# Fitting a nanobody to a DUF5348 protein

A tryptophan sits on one strand of our target, a DUF5348 domain-containing protein, offering a binder its broad, flat ring. The site also includes a phenylalanine, several aliphatic side chains and backbone available for hydrogen bonding.

The target sequence: MEGTLQLKETDSGWRHYILLNNGGHYDLHCGNSLEVQLGEWIPDDEGERFQANNWLPGRYEANLSYDKPKAHLYIGYAAPFGQGLYIVLPMGVKVRIPER

The starting nanobody: QVQLVESGGGLVQTGGSLRLSCAASGRTFSILIMGWFRQAPGKEREFVSSIRWGDGRTFYANSVKGRFTISRDNAKNTVYLQMNSLKAEDTAVYYCAALPLVVPPGNTIYLGLYWGQGTQVTVSS

The predicted pose of the binder on its target:
């Protein structure tokens, strides 16, 4: 499941989801594994080109009780439940559910 | 594209202090977080400290809480690590890391992940 991270308001409240290429929604829930695509500029003979072949693994979390809640990606080490390094993901960032 | 330059490492006695600096330059679009990792000989790289750029919130590994302080200078795109009460187990190569947004032509947003070259910190008795 690959696409862009988005936020919607449903009858049950706020929901982060992946907007798939076909326009479908893949809903995210706290604790889901989520990867964010890493991009880089690579030199070539015509100058430079953009390449995005790598993914940053993490765990999706959010407090959905807030208005327009922020999506957190925990990328920390060894202690995912107590604390850890996390970033706030912008809507529109390229994401996927890792294969099992 | 983004370059991270560390400085401030060196040799110090147990109980001493060091201050590390890391300056980001190049294509420094909206940095989300900057921070420090370390790797001791024979061990995996481990998280030390980070600062979230938008709000300045700080994060610390348990092993350094109360002894290390991360801070930033937004105008210089620079992060600092003040290391006090140093112990032998703090001996490692310290790496700066940065997570900026990367937005190529088009509407899709990506992250970048950039690392510095590392700076050696050695704590002797």
């Amino acid at each position: 499941m690959e696409g862009t991270l988005q936020l919607k308001e449903t009858d049950s409240g706020w929901r982060h989801y992946i907007l798939l290429n076909n326009g479908g929604h893949y809903d995210l829930h706290c604790g889901n594994s989520l990867e964010v695509q890493l991009g880089e500029w690579i030199p070539d003979d015509e100058g430079e080109r953009f390449q995005a072949n790598n993914w940053l693994p993490g765990r999706y979390e959010a407090n959905l009780s807030y208005d327009k809640p922020k999506a957190h990606l925990y990328i920390g080490y060894a202690a995912p439940f107590g604390q850890g390094l996390y970033i706030v993901l912008p809507m529109g960032v390229k994401v996927r559910i890792p294969e099992r | 594209q983004v370059q991270l330059v560390e400085s401030g490492g060196g040799l110090v006695q147990t109980g001493g202090s060091l201050r590390l600096s890391c300056a980001a330059s190049g294509r420094t679009f909206s940095i989300l977080i900057m921070g420090w990792f370390r790797q001791a000989p024979g061990k995996e790289r481990e998280f030390v400290s980070s600062i979230r750029w938008g709000d300045g919130r700080t994060f610390y590994a348990n092993s350094v809480k109360g002894r290390f302080t991360i801070s930033r200078d937004n105008a210089k795109n620079t992060v600092y690590l003040q290391m006090n009460s140093l112990k032998a187990e703090d001996t490692a190569v310290y790496y700066c890391a940065a997570l900026p947004l990367v937005v190529p032509p088009g509407n899709t947003i990506y992250l970048g992940l950039y690392w510095g070259q590392g700076t050696q910190v050695t704590v002797s008795s």

Numbering runs sequentially along each chain, without an antibody scheme. The nanobody's third binding loop, CDR3, makes most of the starting contacts, including with that aromatic pair, target Trp41 and Phe50.

All structures and binding outcomes here are computed, not measured. Every mutation is in the binder, and each mutant is built from and compared with the incumbent, the best design so far.

## CDR3 along the target's strands

Q: Binder Ile109 touches target Gly92 and Val93 and pairs backbones with Lys94. Binder Tyr110 lies against target Gln37, Phe50, Ala52 and Lys94. Does I109Y/Y110F reduce predicted affinity?

A: Yes, predicted affinity falls. Phe110 keeps the old contacts and adds target Gly39, but Tyr109 retains only Val93, and binder Pro104 leaves target Trp41. The lost backbone pairing may matter, though neither mutation can be blamed alone.

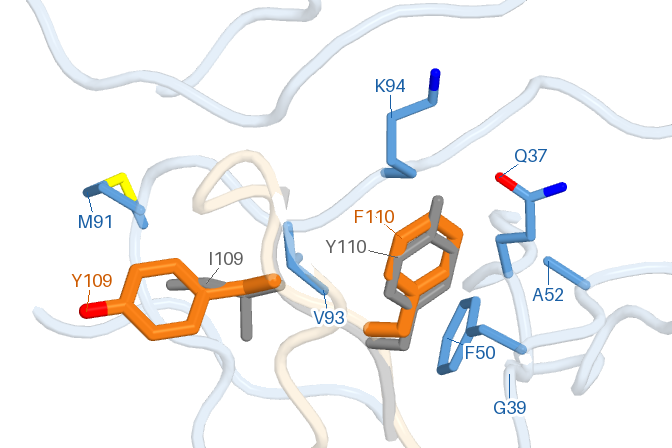
I109Y/Y110F near target Gln37, Phe50, Val93 and Lys94, with old side chains gray, new ones orange and target residues blue. Here and below, any dashes link polar atoms that lie close in one sampled model; a bond that most other predictions lack is treated as absent in the text.

Q: Binder Leu99 rests on target Leu56 and Ile87. What would you expect from L99V/Y110L, which also replaces the ring beside target Phe50?

A: Expect much weaker binding, with no reliable docking arrangement. Both side chains shrink, so they may no longer reach their partners.

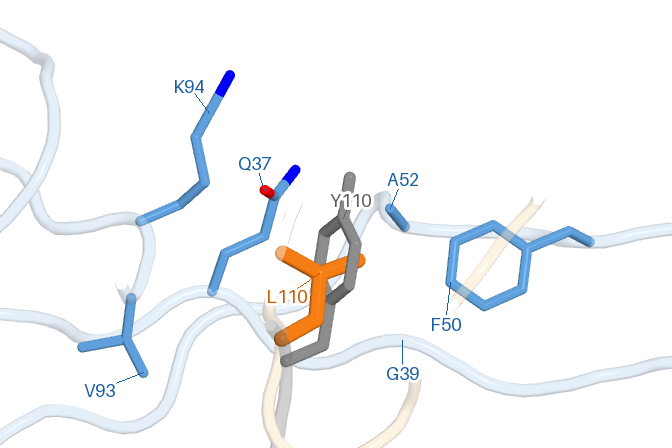
Y110L near target Gln37, Phe50, Ala52 and Lys94.

Q: Binder Val102 touches target Phe50, while binder Leu111 meets target Val36 and pairs backbones with Gln37 and Gly39. Is predicted binding worse or better with V102A/L111I?

A: Far worse, and the prediction cannot place the binder with confidence. Alanine offers less surface, and isoleucine's branching near the backbone could disturb the pairing.

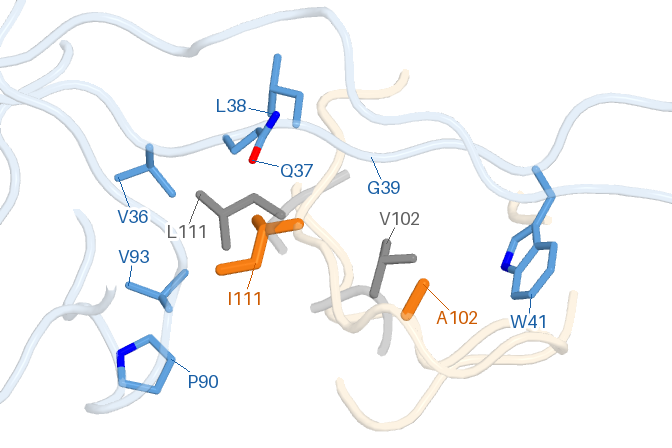
V102A/L111I overlaid on the earlier pose, near target Val36, Gln37 and Gly39.

Q: Binder Ser50, in CDR2, grazes target Leu85, and binder Leu113 leans on target Leu38. Does S50V/L113W lower modelled affinity?

A: Yes, modelled affinity drops sharply, leaving the binding geometry uncertain. Tryptophan may be too bulky here, or the serine's hydroxyl may be missed.

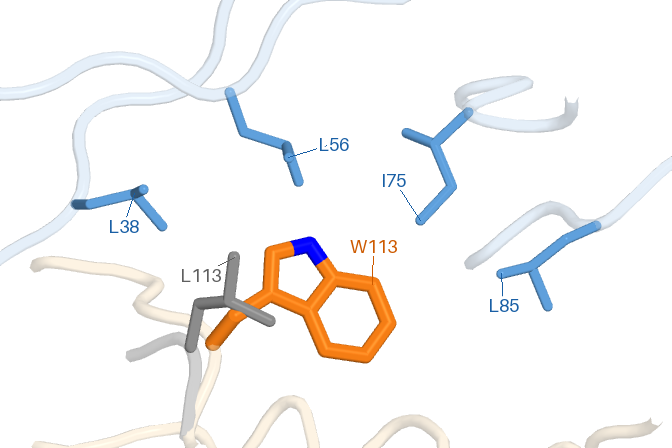
L113W overlaid on the earlier pose, near target Leu38, Leu56, Ile75 and Leu85.

Q: Binder Tyr110 and Leu111 cover target Phe50 and Val36, respectively. What should we expect from Y110H/L111Y?

A: Expect far weaker binding, without a dependable complex. A smaller, more polar ring may cover Phe50 poorly, while tyrosine could crowd the paired strand.

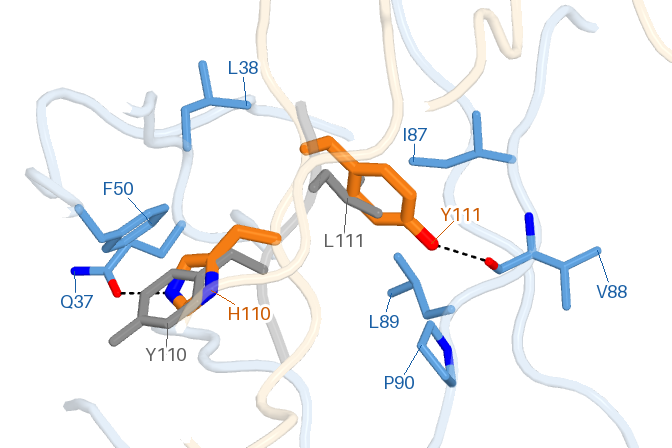
Y110H/L111Y near target Gln37, Leu38, Phe50 and Ile87.

Q: Binder Leu101 contacts target Pro90, and binder Leu113 contacts target Leu38. Is computed binding worse or better with L101W/L113G?

A: Much worse, with no convincing fit predicted. Glycine removes a hydrophobic side chain and loosens the backbone, and tryptophan may not fit beside Pro90.

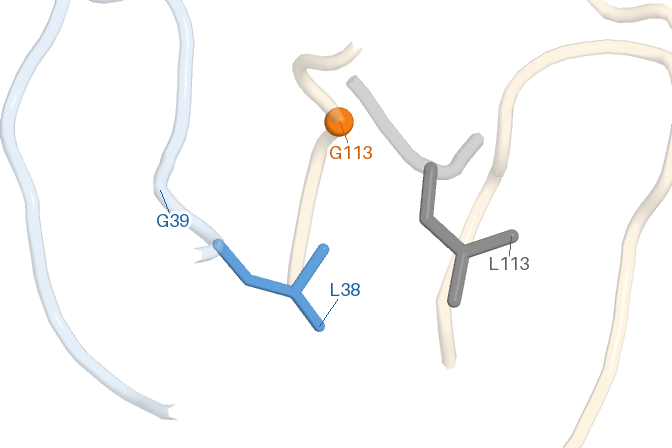
L113G near target Leu38 and Gly39.

Q: Binder Leu101 and Ile109 cover the target stretch from Pro90 to Lys94. Does L101F/I109L cost predicted affinity?

A: Yes, the predicted loss is large, and the binder's position is unresolved. Both replacements remain hydrophobic, which suggests that shape matters along this stretch.

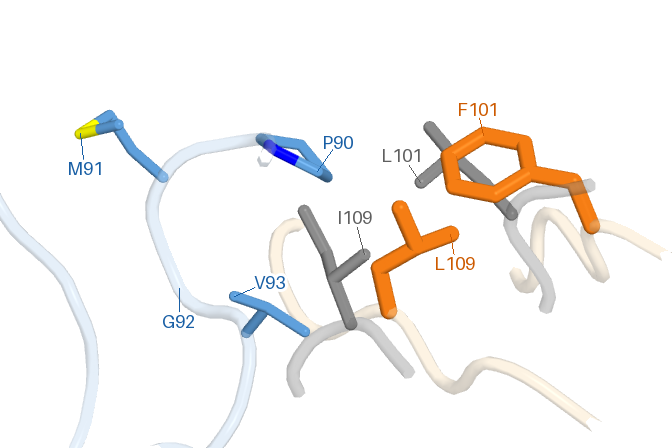
L101F/I109L near target Pro90, Met91, Gly92 and Val93.

Q: Binder Thr108 sits against target Lys94, and binder Gly112 skims target Leu38 and Gly39. What would you expect of T108D/G112L?

A: Expect much weaker binding, with no trustworthy contacts to inspect. Aspartate could in principle attract the lysine, but leucine may need room that glycine does not.

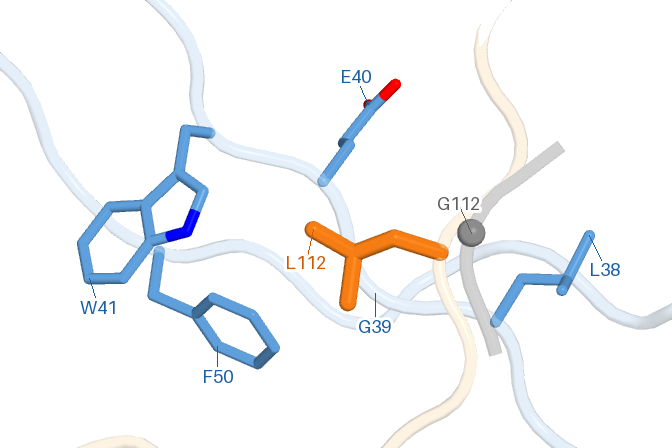
G112L near target Leu38, Gly39, Trp41 and Phe50.

## The aromatic patch and its flanks

Q: Binder Arg57 brushes target Tyr86, while binder Pro104 bridges target Trp41 and Phe50. Is modelled binding worse or better with R57L/P104I?

A: Worse, by the prediction. Leu57 makes no lasting contact, Ile104 keeps only Phe50, and binder Pro105 also leaves Trp41. Proline's rigid ring may hold this turn against the tryptophan.

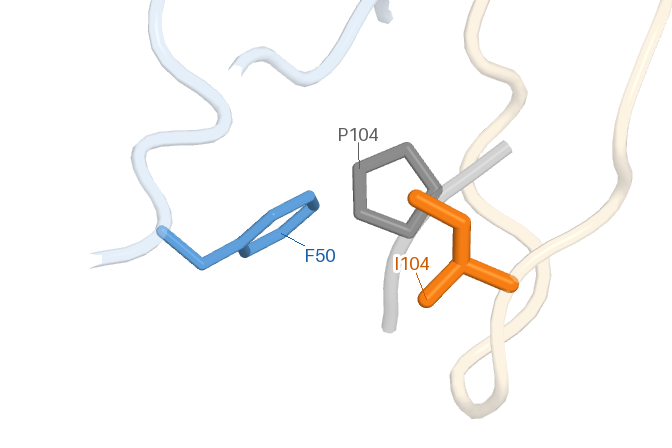
P104I beside target Phe50, with the old binder overlaid on the new pose.

Q: Binder Val102 meets target Phe50, and binder Ile109 runs along target Gly92, Val93 and Lys94. Does V102L/I109Y reduce predicted affinity?

A: No, predicted affinity rises, and this mutant becomes the incumbent. Leu102 stays on Phe50. Tyr109 keeps the old contacts, reaches target Pro90 and adds a backbone hydrogen bond with Gly92, although binder Tyr110 loses target Ala52.

The extended pairing plausibly helps. Yet I109Y loses its backbone pairing when combined with Y110F, so its effect seems to depend on the surrounding loop.

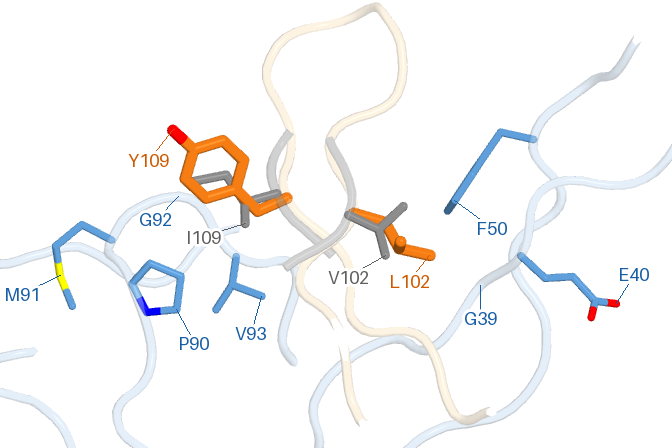
V102L/I109Y near target Phe50, Pro90, Gly92 and Val93.

Q: Binder Leu99 nestles against target Leu56 and Ile87, and binder Gly112 lightly meets target Leu38 and Gly39. What would you expect with L99F/G112S?

A: Expect far weaker binding, and no settled placement. Both residues grow, so crowding at either spot is a reasonable guess.

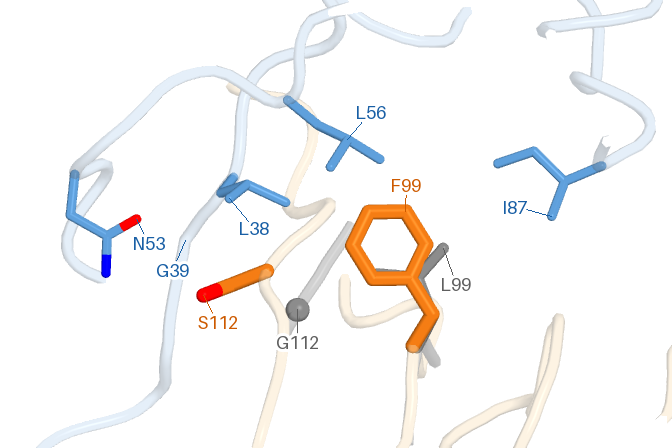
L99F/G112S overlaid on the earlier pose, near target Leu38, Gly39, Leu56 and Ile87.

Q: Binder Tyr109 covers target Pro90, Gly92 and Val93, while binder Tyr110 touches target Gln37, Phe50 and Lys94. Is predicted binding worse or better with Y109L/Y110H?

A: Much worse, and the modelled complex is unreliable. Trading both tyrosines for smaller residues probably removes useful packing surface.

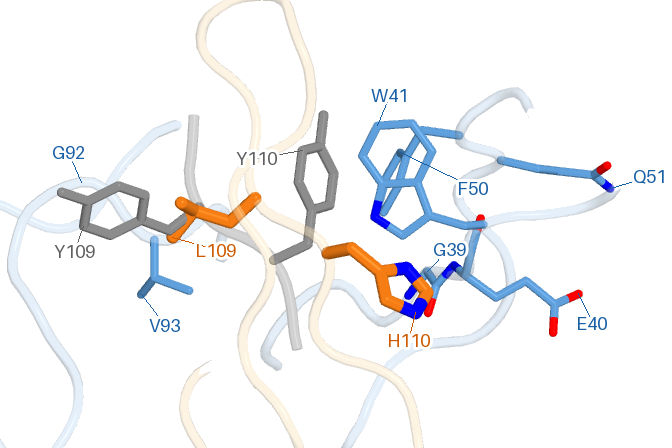
Y109L/Y110H overlaid on the earlier pose, near target Trp41, Phe50, Gly92 and Val93.

## The rim and center of the binding face

Q: Neither binder Ser30, in CDR1, nor binder Pro100, in CDR3, consistently touches the target. Does S30G/P100L lower computed affinity?

A: No, computed affinity rises greatly, making this the incumbent. Gly30 and Leu100 make no persistent contact either, and binder Arg52 loses a hydrogen bond to target Tyr86. The contacts do not explain the gain. Adding glycine and removing proline both free the backbone, which might let the loops settle more comfortably.

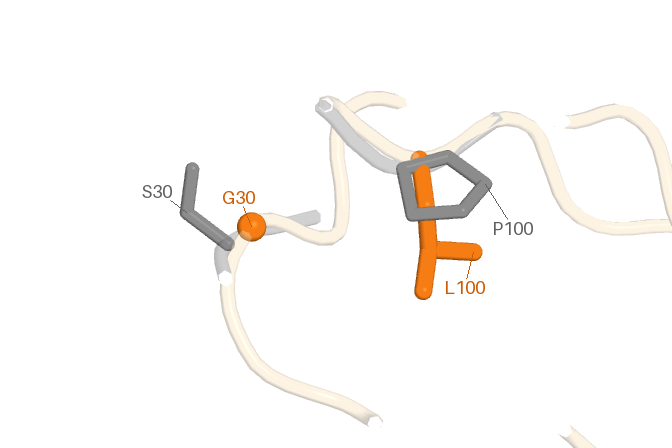
S30G/P100L, with no target residue close enough to be drawn.

Q: Binder Pro104 lies on target Trp41 and Phe50, and binder Tyr110 on target Gln37, Phe50 and Lys94. What should we expect from P104V/Y110F?

A: Expect much weaker binding, with the docking left in doubt. The lost proline ring or tyrosine hydroxyl could be responsible, as both are also missing from earlier mutants that fare poorly.

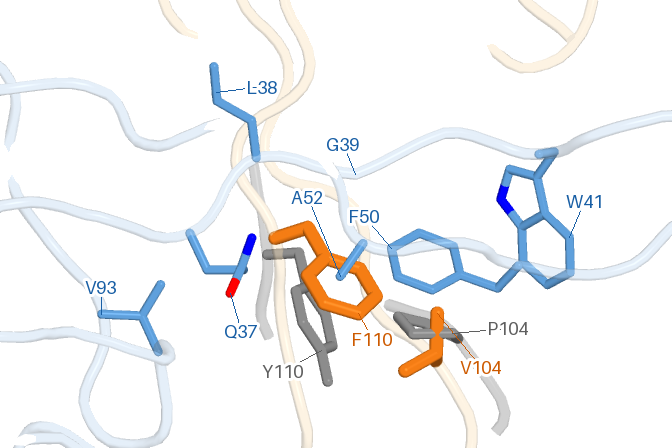
P104V/Y110F overlaid on the earlier pose, near target Gln37, Trp41 and Phe50.

Q: Binder Phe59, in CDR2, covers target Gly84 and Leu85, while binder Tyr114 just reaches target Gly39, Glu40 and Trp41. Is modelled binding worse or better with F59A/Y114N?

A: Far worse in the prediction. Ala59 only grazes target Phe81, Gln83 and Leu85, and Asn114 has no stable partner. Binder Tyr110 and Leu111 pick up target Ala52 and Ile87, respectively, apparently too little to offset the missing rings.

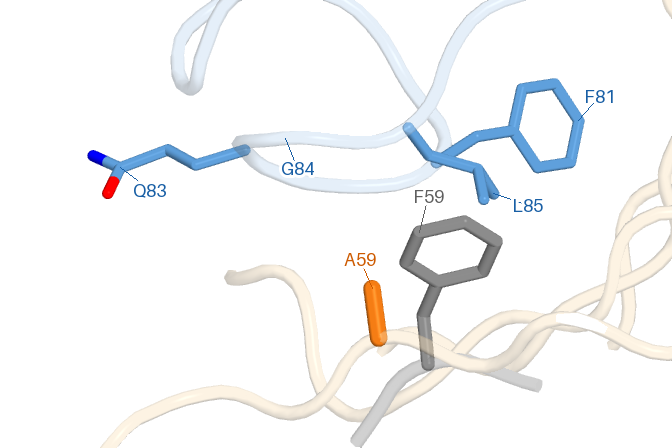
F59A near target Phe81, Gln83, Gly84 and Leu85.

Q: Binder Leu99 contacts target Leu56 and Ile87, and binder Pro105 rests on target Trp41. Does L99E/P105L reduce predicted affinity?

A: Yes, predicted affinity falls steeply, and the binder docks differently. Glu99 now meets target Ala78 and Leu85, while Leu105 has no regular contact. A charge likely suits the original hydrophobic patch poorly, and losing proline may reshape the turn.

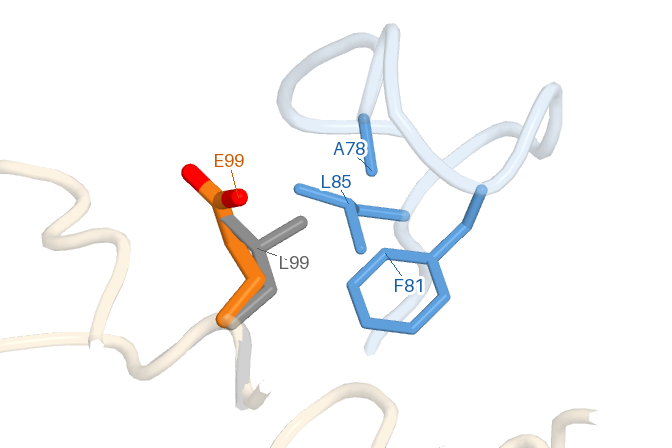
L99E near target Ala78, Phe81 and Leu85, with the old binder overlaid on the new pose.

## The whole interface

The best design carries S30G/P100L/V102L/I109Y. It is predicted to bind far better than the start, with a confidently modelled interface.

Its sequence: QVQLVESGGGLVQTGGSLRLSCAASGRTFGILIMGWFRQAPGKEREFVSSIRWGDGRTFYANSVKGRFTISRDNAKNTVYLQMNSLKAEDTAVYYCAALLLLVPPGNTYYLGLYWGQGTQVTVSS

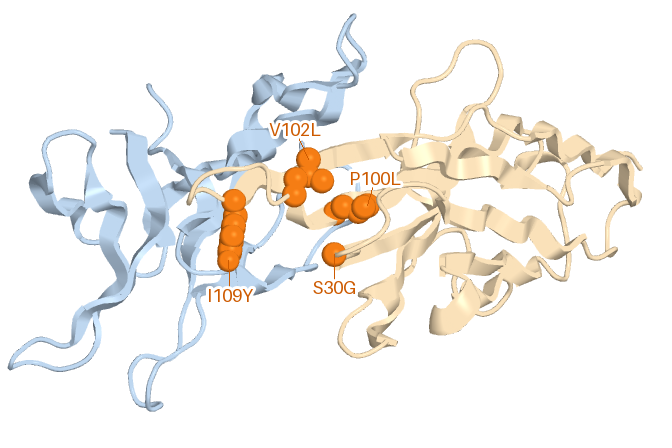
The final complex, with the target pale blue, the binder pale orange and side chains that differ from the start as orange spheres.

What does this target want? Mutations come in pairs here, so preferences at single positions are inferences. The predictions favor a CDR3 that hydrogen-bonds to the target's backbone: binder Tyr109 with target Gly92 and Lys94, and binder Leu111 with target Gln37 and Gly39. Between them, binder Tyr110 is worth keeping, since every mutant replacing it fares worse.

Around that pairing, they favor well-fitted hydrophobic side chains. Binder Leu99 meets target Leu56 and Ile87, and binder Leu101, Leu102 and Leu113 meet target Pro90, Phe50 and Leu38, respectively. Binder Pro104 and Pro105 lie on target Trp41, and binder Phe59 covers target Leu85. Polar support includes binder Arg27's salt bridge with target Glu48 and binder Arg52's hydrogen bond to the backbone of target Tyr86. Away from the contacts, binder Gly30 and Leu100 are favored together.

The predictions argue against mutants that resize or charge binder Leu99, give Gly112 a side chain, swap Leu101, Leu111 or Leu113 for aromatics, strip the ring from Phe59, or replace the prolines facing the target's tryptophan.